# Fitting a minibinder to a methyltransferase domain

The edge of a β-sheet poses a two-part chemical problem. Its backbone amides and carbonyls need hydrogen-bond partners in the proper spacing, while the neighboring side chains, some greasy and some charged, need surfaces that complement them. Here that site belongs to a Methyltransf_11 domain-containing protein, and the binder has 65 residues. All structures and binding effects described here come from prediction rather than measurement.

Target sequence: KCSQSAHNPPGDKLPLANNSVDFVVNSHVLEHFYDPIKTIEEWLRVVKPGGFVYMDIPHKERTFDRPRNRTTLAELIDRHSRPLAGVADAHGHHSVWITEDVLELCRHFNWTVAEWRDSDDKLGIGFTVVLKKT

Starting binder: RIAIIFGYEDEEYTLELPSKELKLSIDLAHEVLDKVEELMEKGKSDEEIKEEIRKILEEARKEQQ

Here is the predicted structure of the unmutated complex.
Amino acid sequence: KCSQSAHNPPGDKLPLANNSVDFVVNSHVLEHFYDPIKTIEEWLRVVKPGGFVYMDIPHKERTFDRPRNRTTLAELIDRHSRPLAGVADAHGHHSVWITEDVLELCRHFNWTVAEWRDSDDKLGIGFTVVLKKT
Amino acid sequence: RIAIIFGYEDEEYTLELPSKELKLSIDLAHEVLDKVEELMEKGKSDEEIKEEIRKILEEARKEQQ
Repeated sequence: KCSQSAHNPPGDKLPLANNSVDFVVNSHVLEHFYDPIKTIEEWLRVVKPGGFVYMDIPHKERTFDRPRNRTTLAELIDRHSRPLAGVADAHGHHSVWITEDVLELCRHFNWTVAEWRDSDDKLGIGFTVVLKKT
Repeated sequence: RIAIIFGYEDEEYTLELPSKELKLSIDLAHEVLDKVEELMEKGKSDEEIKEEIRKILEEARKEQQ
């Protein structure tokens, strides 16, 4: 069963139960959310213990975001502390990252990084980080 | 089960897989994402897409044995 909507349910609020899937796999989604910490927490909520979250994220230096400043960990924490209610994230990039920035975020929250790859494969513009739910 | 989320396509898939031993590598995840995108562009049904992804994952599981 699959759902599709032009007015997406937010990816940071999935219609899935806790611990219900083995893998969450996503591409070019995280950068559209004002609060990426909340979004990753939601993906980790739905995945089973021992399961994985695979994230393909656009890299600042390989995309139209190149002239923009990188989003800092402090800014992400601030956003998480003062969330904007109802912000739908279909518009633009709220966050601009290189690979090391996402790894720093994961270390801060003690999210287990099972694997990461700085280079993308076929699209040429992103990097991948894989989290394991422990 | 696998939840696939596309911000670009606004699409979510949940696939029921009876496999306890599947290891999802970055390469395999990219293969799955590429296939989903390909089939969506061809206008395939959700059921057709799920079946093709199931085949990819089953082949990968067998090779991991």

In the starting model, the binder's first strand pairs with the target strand running from Phe23 to Ser27. The binder's first helix lies across the sheet, reaching target Tyr54, Arg117 and Thr128. Each mutant is compared with the template, meaning the best design so far.

## 1. S25F

S25F is predicted to be very harmful. Binder Ser25 sits in the loop just before the first helix and only grazes target Tyr54. With phenylalanine there, the model finds no reliable way to place the binder, so no new contacts can be read. The loop may need a small, polar residue to lead into the helix.

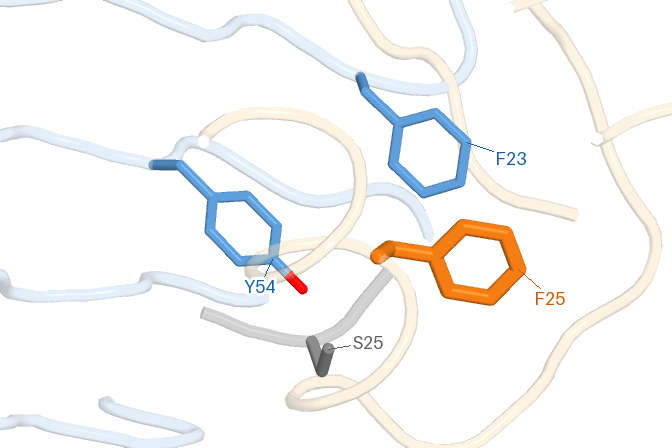
S25F is overlaid on the earlier pose near target Phe23 and Tyr54, with the old side chain gray, the new one orange and target residues blue. Here and below, any dashes link polar atoms that lie close in one sampled model; the discussion ignores those that don't recur across predictions.

## 2. Y13E

Computed binding goes down with Y13E. Tyr13, on the binder's second strand, has no lasting contact with the target, and the glutamate merely brushes target Asn8. Elsewhere, binder Asp46 loses its packing against target Cys2. Since glutamate favors strands less than tyrosine does, the cost may arise within the binder's own sheet.

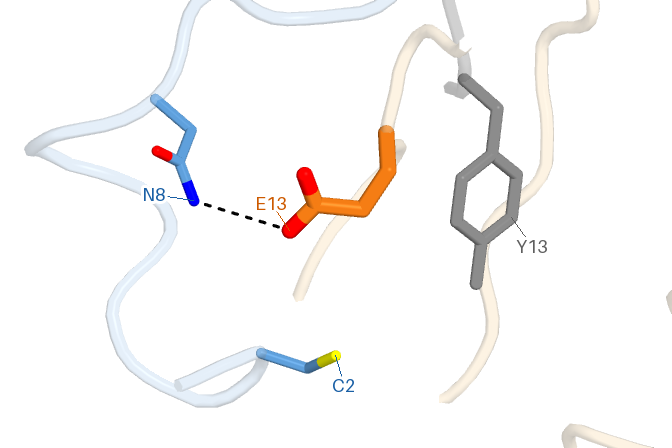
Y13E is shown near target Cys2 and Asn8, with the old binder overlaid on the new pose.

## 3. A3F

A3F is predicted to be highly beneficial. On the binder's first strand, Ala3 packs against target Val21. Phenylalanine reaches target Leu14 and Leu16 instead, while keeping the backbone hydrogen bonds to target Phe23 and Val25. Binder Ile2 and Ile5 gain packing on target Val25 and Asn26, respectively, and binder Gly7 adds backbone pairing with target Ser27.

The ring plausibly fills a hydrophobic space that a methyl group cannot, seating the whole strand more fully. This mutant becomes the template.

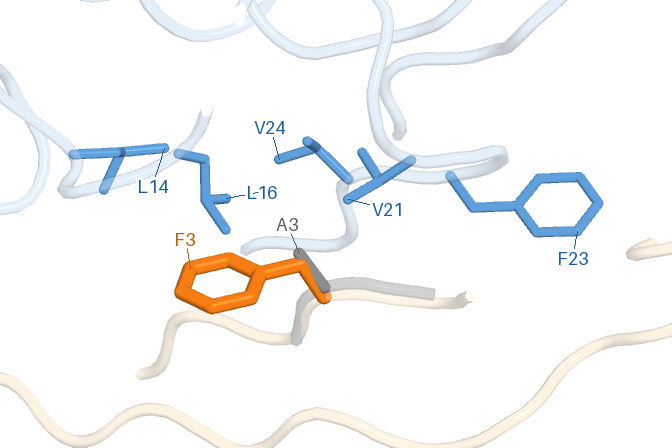
A3F is shown with target Leu14, Leu16, Val21, Phe23 and Val24.

## 4. T14E

The model rates T14E as neutral. Thr14, on the binder's second strand, pairs through its backbone with target Ser3, whereas the glutamate only skims target Leu16. Binder Glu12 loses a hydrogen bond to target Gly11, and binder Leu17 takes over from Ser19 in touching target Asp22 and Phe23. These gains and losses may cancel, and the template keeps its threonine.

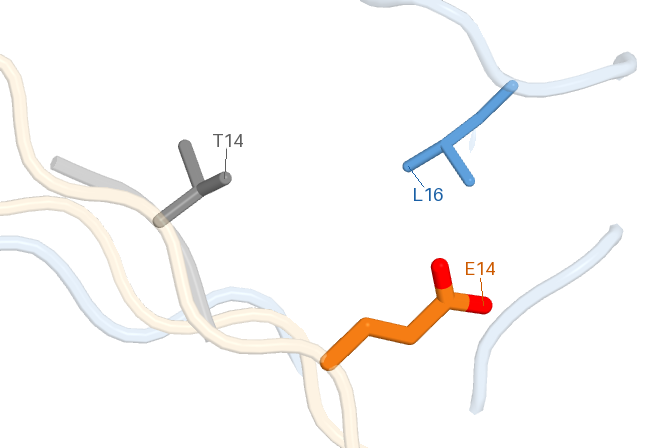
T14E is shown beside target Leu16, with the old binder overlaid on the new pose.

## 5. H30N

The H30N mutant is less likely to bind, by the model. From the binder's first helix, His30 hydrogen-bonds to target Thr128 and packs against target Asp120. Asparagine makes only glancing contact with these two and with target Arg117. Although it can also form hydrogen bonds, it probably lacks the reach and flat surface of the imidazole ring. His30 stays.

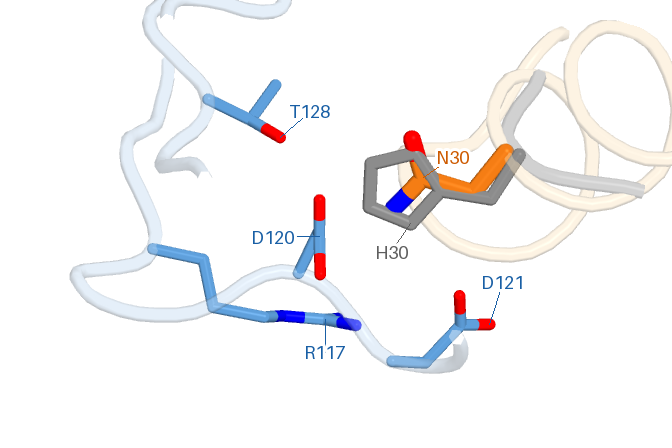
H30N is shown among target Arg117, Asp120, Asp121 and Thr128.

## 6. D34E

D34E is predicted to be harmless. Binder Asp34, a helical turn beyond His30, rests against target Lys122, and the longer glutamate touches that lysine only lightly. Both offer a negative charge near a positive one, which may matter more than the exact fit. With nothing gained, the substitution is dropped.

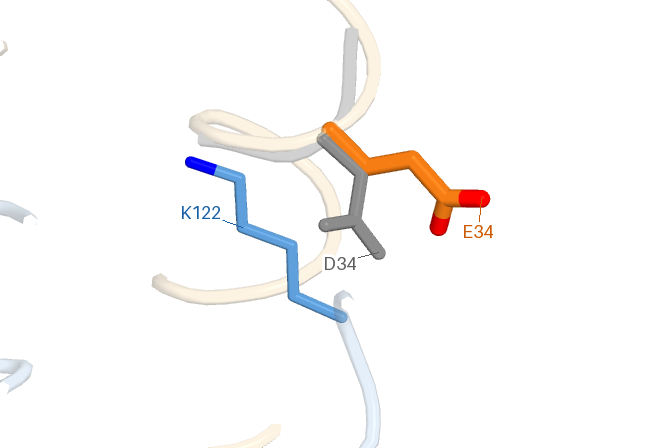
D34E is shown next to target Lys122.

## 7. E16F

By the score, the E16F mutant is inferior to the template. Glu16, on the binder's second strand, hardly meets target Lys1. Phenylalanine packs on target Leu16 and Val21, but binder Ile2 loses its contact with target Val25, and binder Ile5 its contact with target Leu14. The new ring may compete with the first strand for the same hydrophobic patch, so added packing in one place costs packing in another.

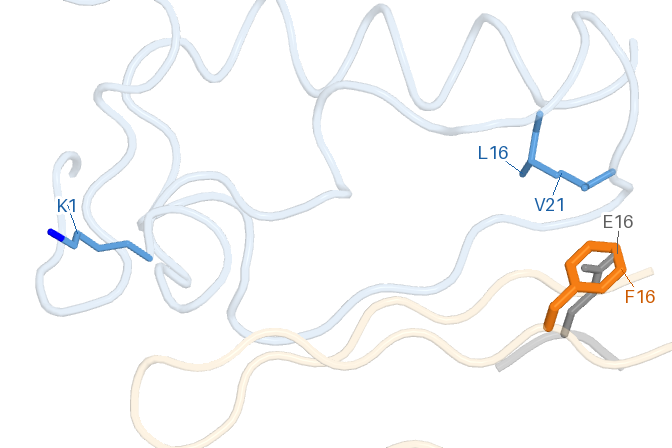
E16F is shown with target Lys1, Leu16 and Val21.

## 8. S45T

Computed binding holds steady with S45T. This position lies in the loop before the binder's second helix, and neither serine nor threonine makes a persistent contact with the target. An extra methyl group there apparently matters little, and the template is unchanged.

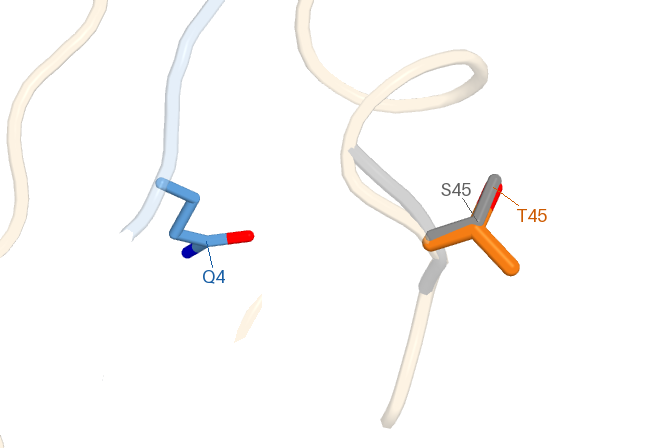
S45T is shown with target Gln4.

## 9. L22M

L22M is predicted to be deleterious. In this binder loop, leucine and methionine both just graze target Phe23. The mutant also brings binder Asp27 close to target Asp121, an unfavorable pairing of two negative charges. That repulsion could contribute, as could methionine's greater flexibility, but the contacts at the substituted position do not explain the loss.

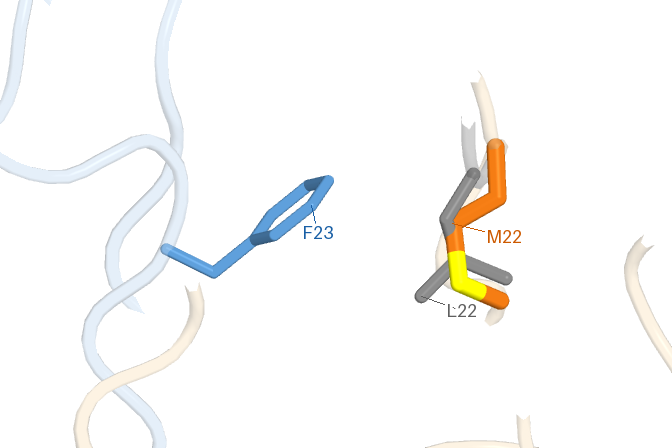
L22M is shown beside target Phe23.

## 10. L15E

With L15E, computed binding falls sharply. Leu15, on the binder's second strand, packs against target Cys2. Glutamate holds no contact with the target, and the binder shifts position. Putting a charge where a hydrocarbon packed probably carries a desolvation cost, and it may also disturb the binder's own core.

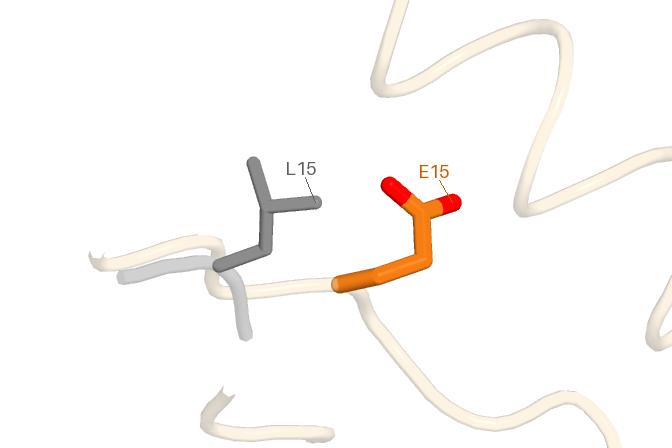
L15E is shown with the old binder overlaid on the new pose and no target residue near enough to draw.

## 11. I26L

I26L has a neutral predicted effect. Ile26, at the start of the binder's first helix, packs on target Tyr54, Glu115, Arg117, Thr128 and Val130. Leucine keeps all of these except Val130. The spot seems to accept either branching pattern in a hydrophobic side chain of this size, and isoleucine remains in the template.

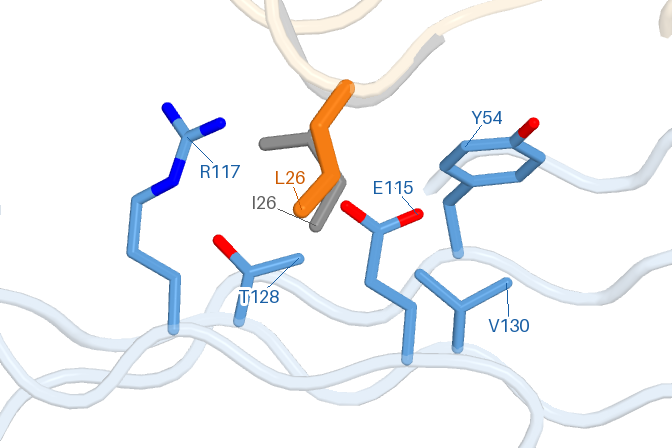
I26L is shown against target Tyr54, Glu115, Arg117, Thr128 and Val130.

## 12. L33S

The model makes the L33S mutant far less likely to bind. Leu33 extends from the binder's first helix onto target Val25 and Ser27. Serine touches target Tyr54 instead, in a shifted pose where binder His30 also meets Tyr54 and binder Ile4 meets target Val25. Meanwhile, binder Arg1 loses backbone pairing with target Phe23, and binder Ile2 loses its packing on target Phe23 and Val25.

A small hydroxyl side chain presumably cannot replace leucine as a hydrophobic support between helix and sheet.

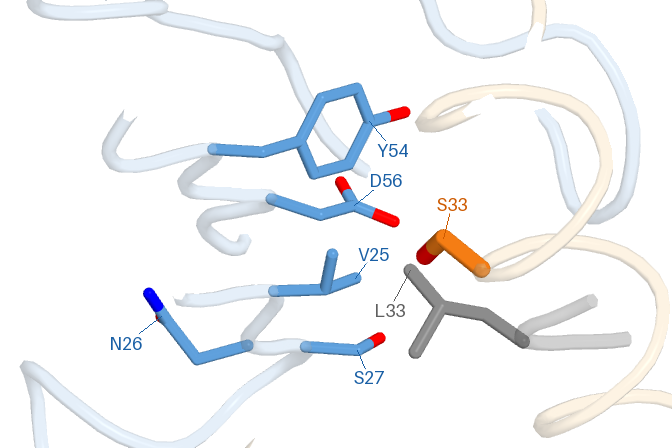
L33S is shown with target Val25, Asn26, Ser27, Tyr54 and Asp56.

## 13. E16Q

The prediction for E16Q is that it is harmless. This second-strand position trades a faint contact with target Lys1 for an equally faint one with target Leu16. Taken with E16F, this suggests that the negative charge is dispensable and that a flexible polar side chain suits the position better than a bulky ring. The template retains glutamate.

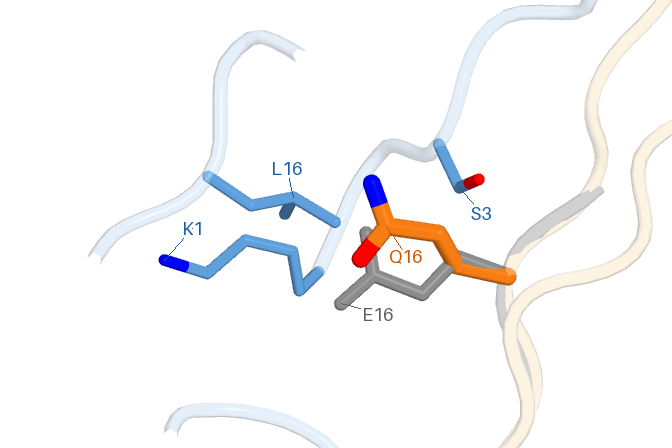
E16Q is shown near target Lys1, Ser3 and Leu16.

## 14. F3M

Computed binding drops with F3M. Methionine preserves the first strand's backbone bonds to target Phe23 and Val25, but packs on target Leu16 and Val21 rather than Leu14 and Leu16. Binder Ile2 also loses contact with target Val25. Both alanine and methionine miss Leu14 and fare worse than phenylalanine, suggesting that this pose benefits from a broad, rigid ring. Phe3 stays.

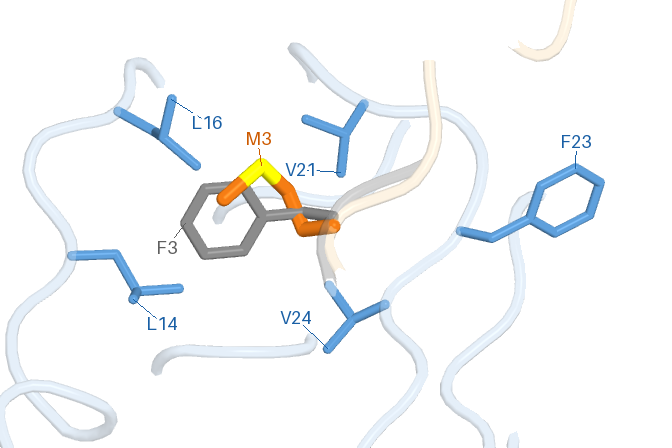
F3M is shown with target Leu14, Leu16, Val21, Phe23 and Val24.

## 15. D10E

D10E leaves the mutant about as likely to bind as the template, by the model. Asp10, in the turn between the binder's strands, brushes target Ala90 and His91, while glutamate has no stable contact. Those light touches seem to contribute little, and the substitution is not kept.

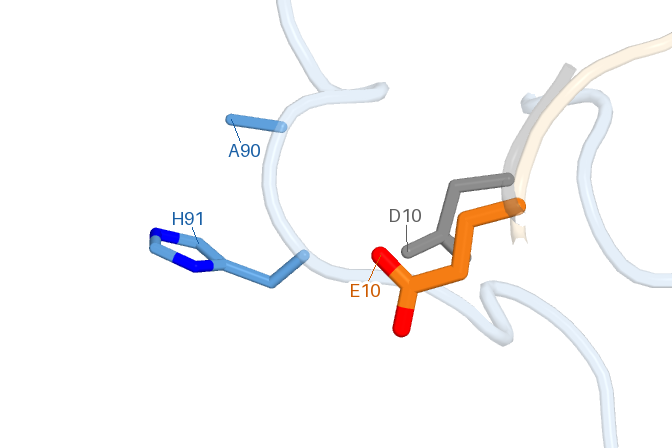
D10E is shown near target Ala90 and His91.

## 16. S19L

S19L is predicted to be helpful. Ser19, in the loop after the binder's second strand, hydrogen-bonds to target Asp22 and packs on target Phe23. Leucine makes no sustained target contact, and the pose shifts. Binder Arg1 gives up its backbone bonds to target Asp22 and Phe23. Binder Phe3 now pairs with target Asp22 and packs on target Val21, while binder Ile2 packs against target Asp22.

The first strand has slid along the target's edge. The benefit thus seems indirect, perhaps because removing the serine's hydrogen bond permits a better alignment. This mutant becomes the template.

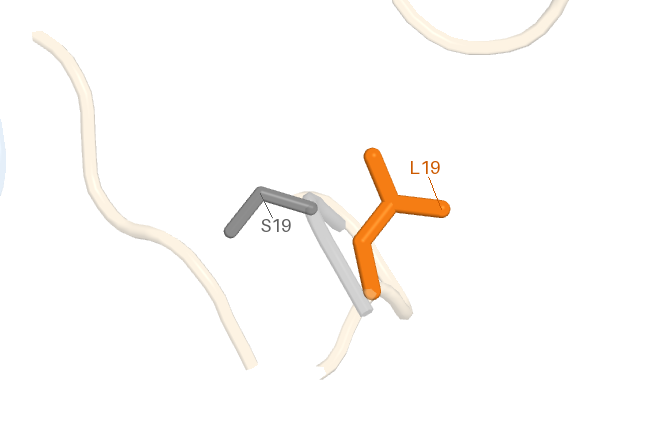
S19L is shown with the old binder overlaid on the new pose and no target residue within drawing range.

## 17. D46A

D46A is predicted to be strongly deleterious. Asp46, at the start of the binder's second helix, only just reaches target Lys1, and alanine has no regular contact. The pose shifts again: binder Arg1 returns to target Ser20, Val21 and Asp22, while binder Ile2 and Phe3 lose the contacts gained with S19L.

So light a contact hardly explains so large a loss. An acidic residue can stabilize the start of a helix and attract a nearby lysine, and either effect might help hold the pose. The template keeps Asp46.

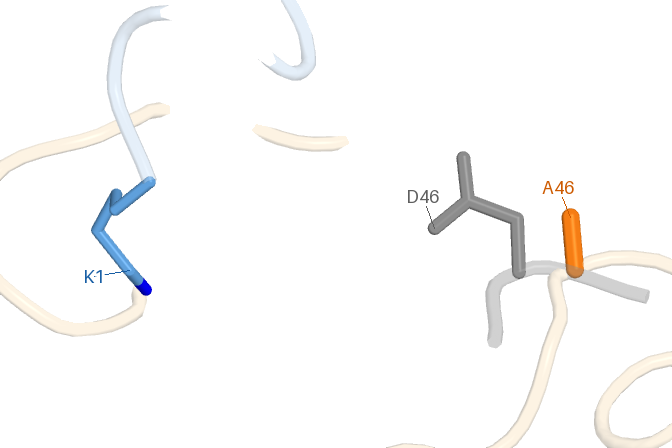
D46A is shown near target Lys1.

## What the target asks of a binder

The best design carries A3F and S19L. It is far superior to the start by the score, and its interface is predicted with confidence.

Final binder: RIFIIFGYEDEEYTLELPLKELKLSIDLAHEVLDKVEELMEKGKSDEEIKEEIRKILEEARKEQQ

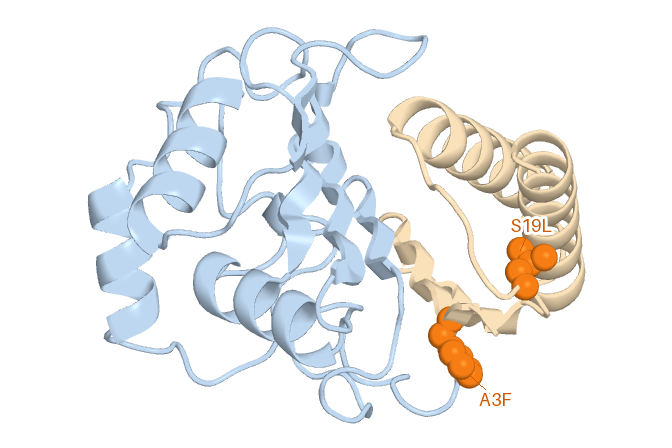
The final complex shows the target in pale blue and the binder in pale orange, with the A3F and S19L side chains as orange spheres.

The predictions favor an edge strand with hydrophobic side chains. In the final pose, binder Phe3, Ile5, Gly7 and Glu9 pair through their backbones along target Asp22 to Ser27. Phe3 covers target Val21, and Ile5 covers target Leu16 and Val21. Phenylalanine is the preferred residue of those tried at position 3, although that comparison precedes the strand's shift.

On the binder's helix, the model favors isoleucine or leucine at 26, histidine at 30 to bond with target Thr128, and leucine at 33 over target Val25 and Ser27. Binder Asp27 forms a salt bridge with target Arg117, and binder Leu24 packs on target Phe23 and Tyr54, but neither position was varied.

Around this core, the predictions favor binder Tyr13, Leu15, Leu19, Leu22, Ser25 and Asp46, several of which probably act through the binder's shape. Conservative substitutions at 10, 34 and 45 appear tolerated. The changes to avoid are aromatic bulk at 16 or 25, a negative charge at 13 or 15, smaller side chains at 30 or 33, and loss of the carboxylate at 46.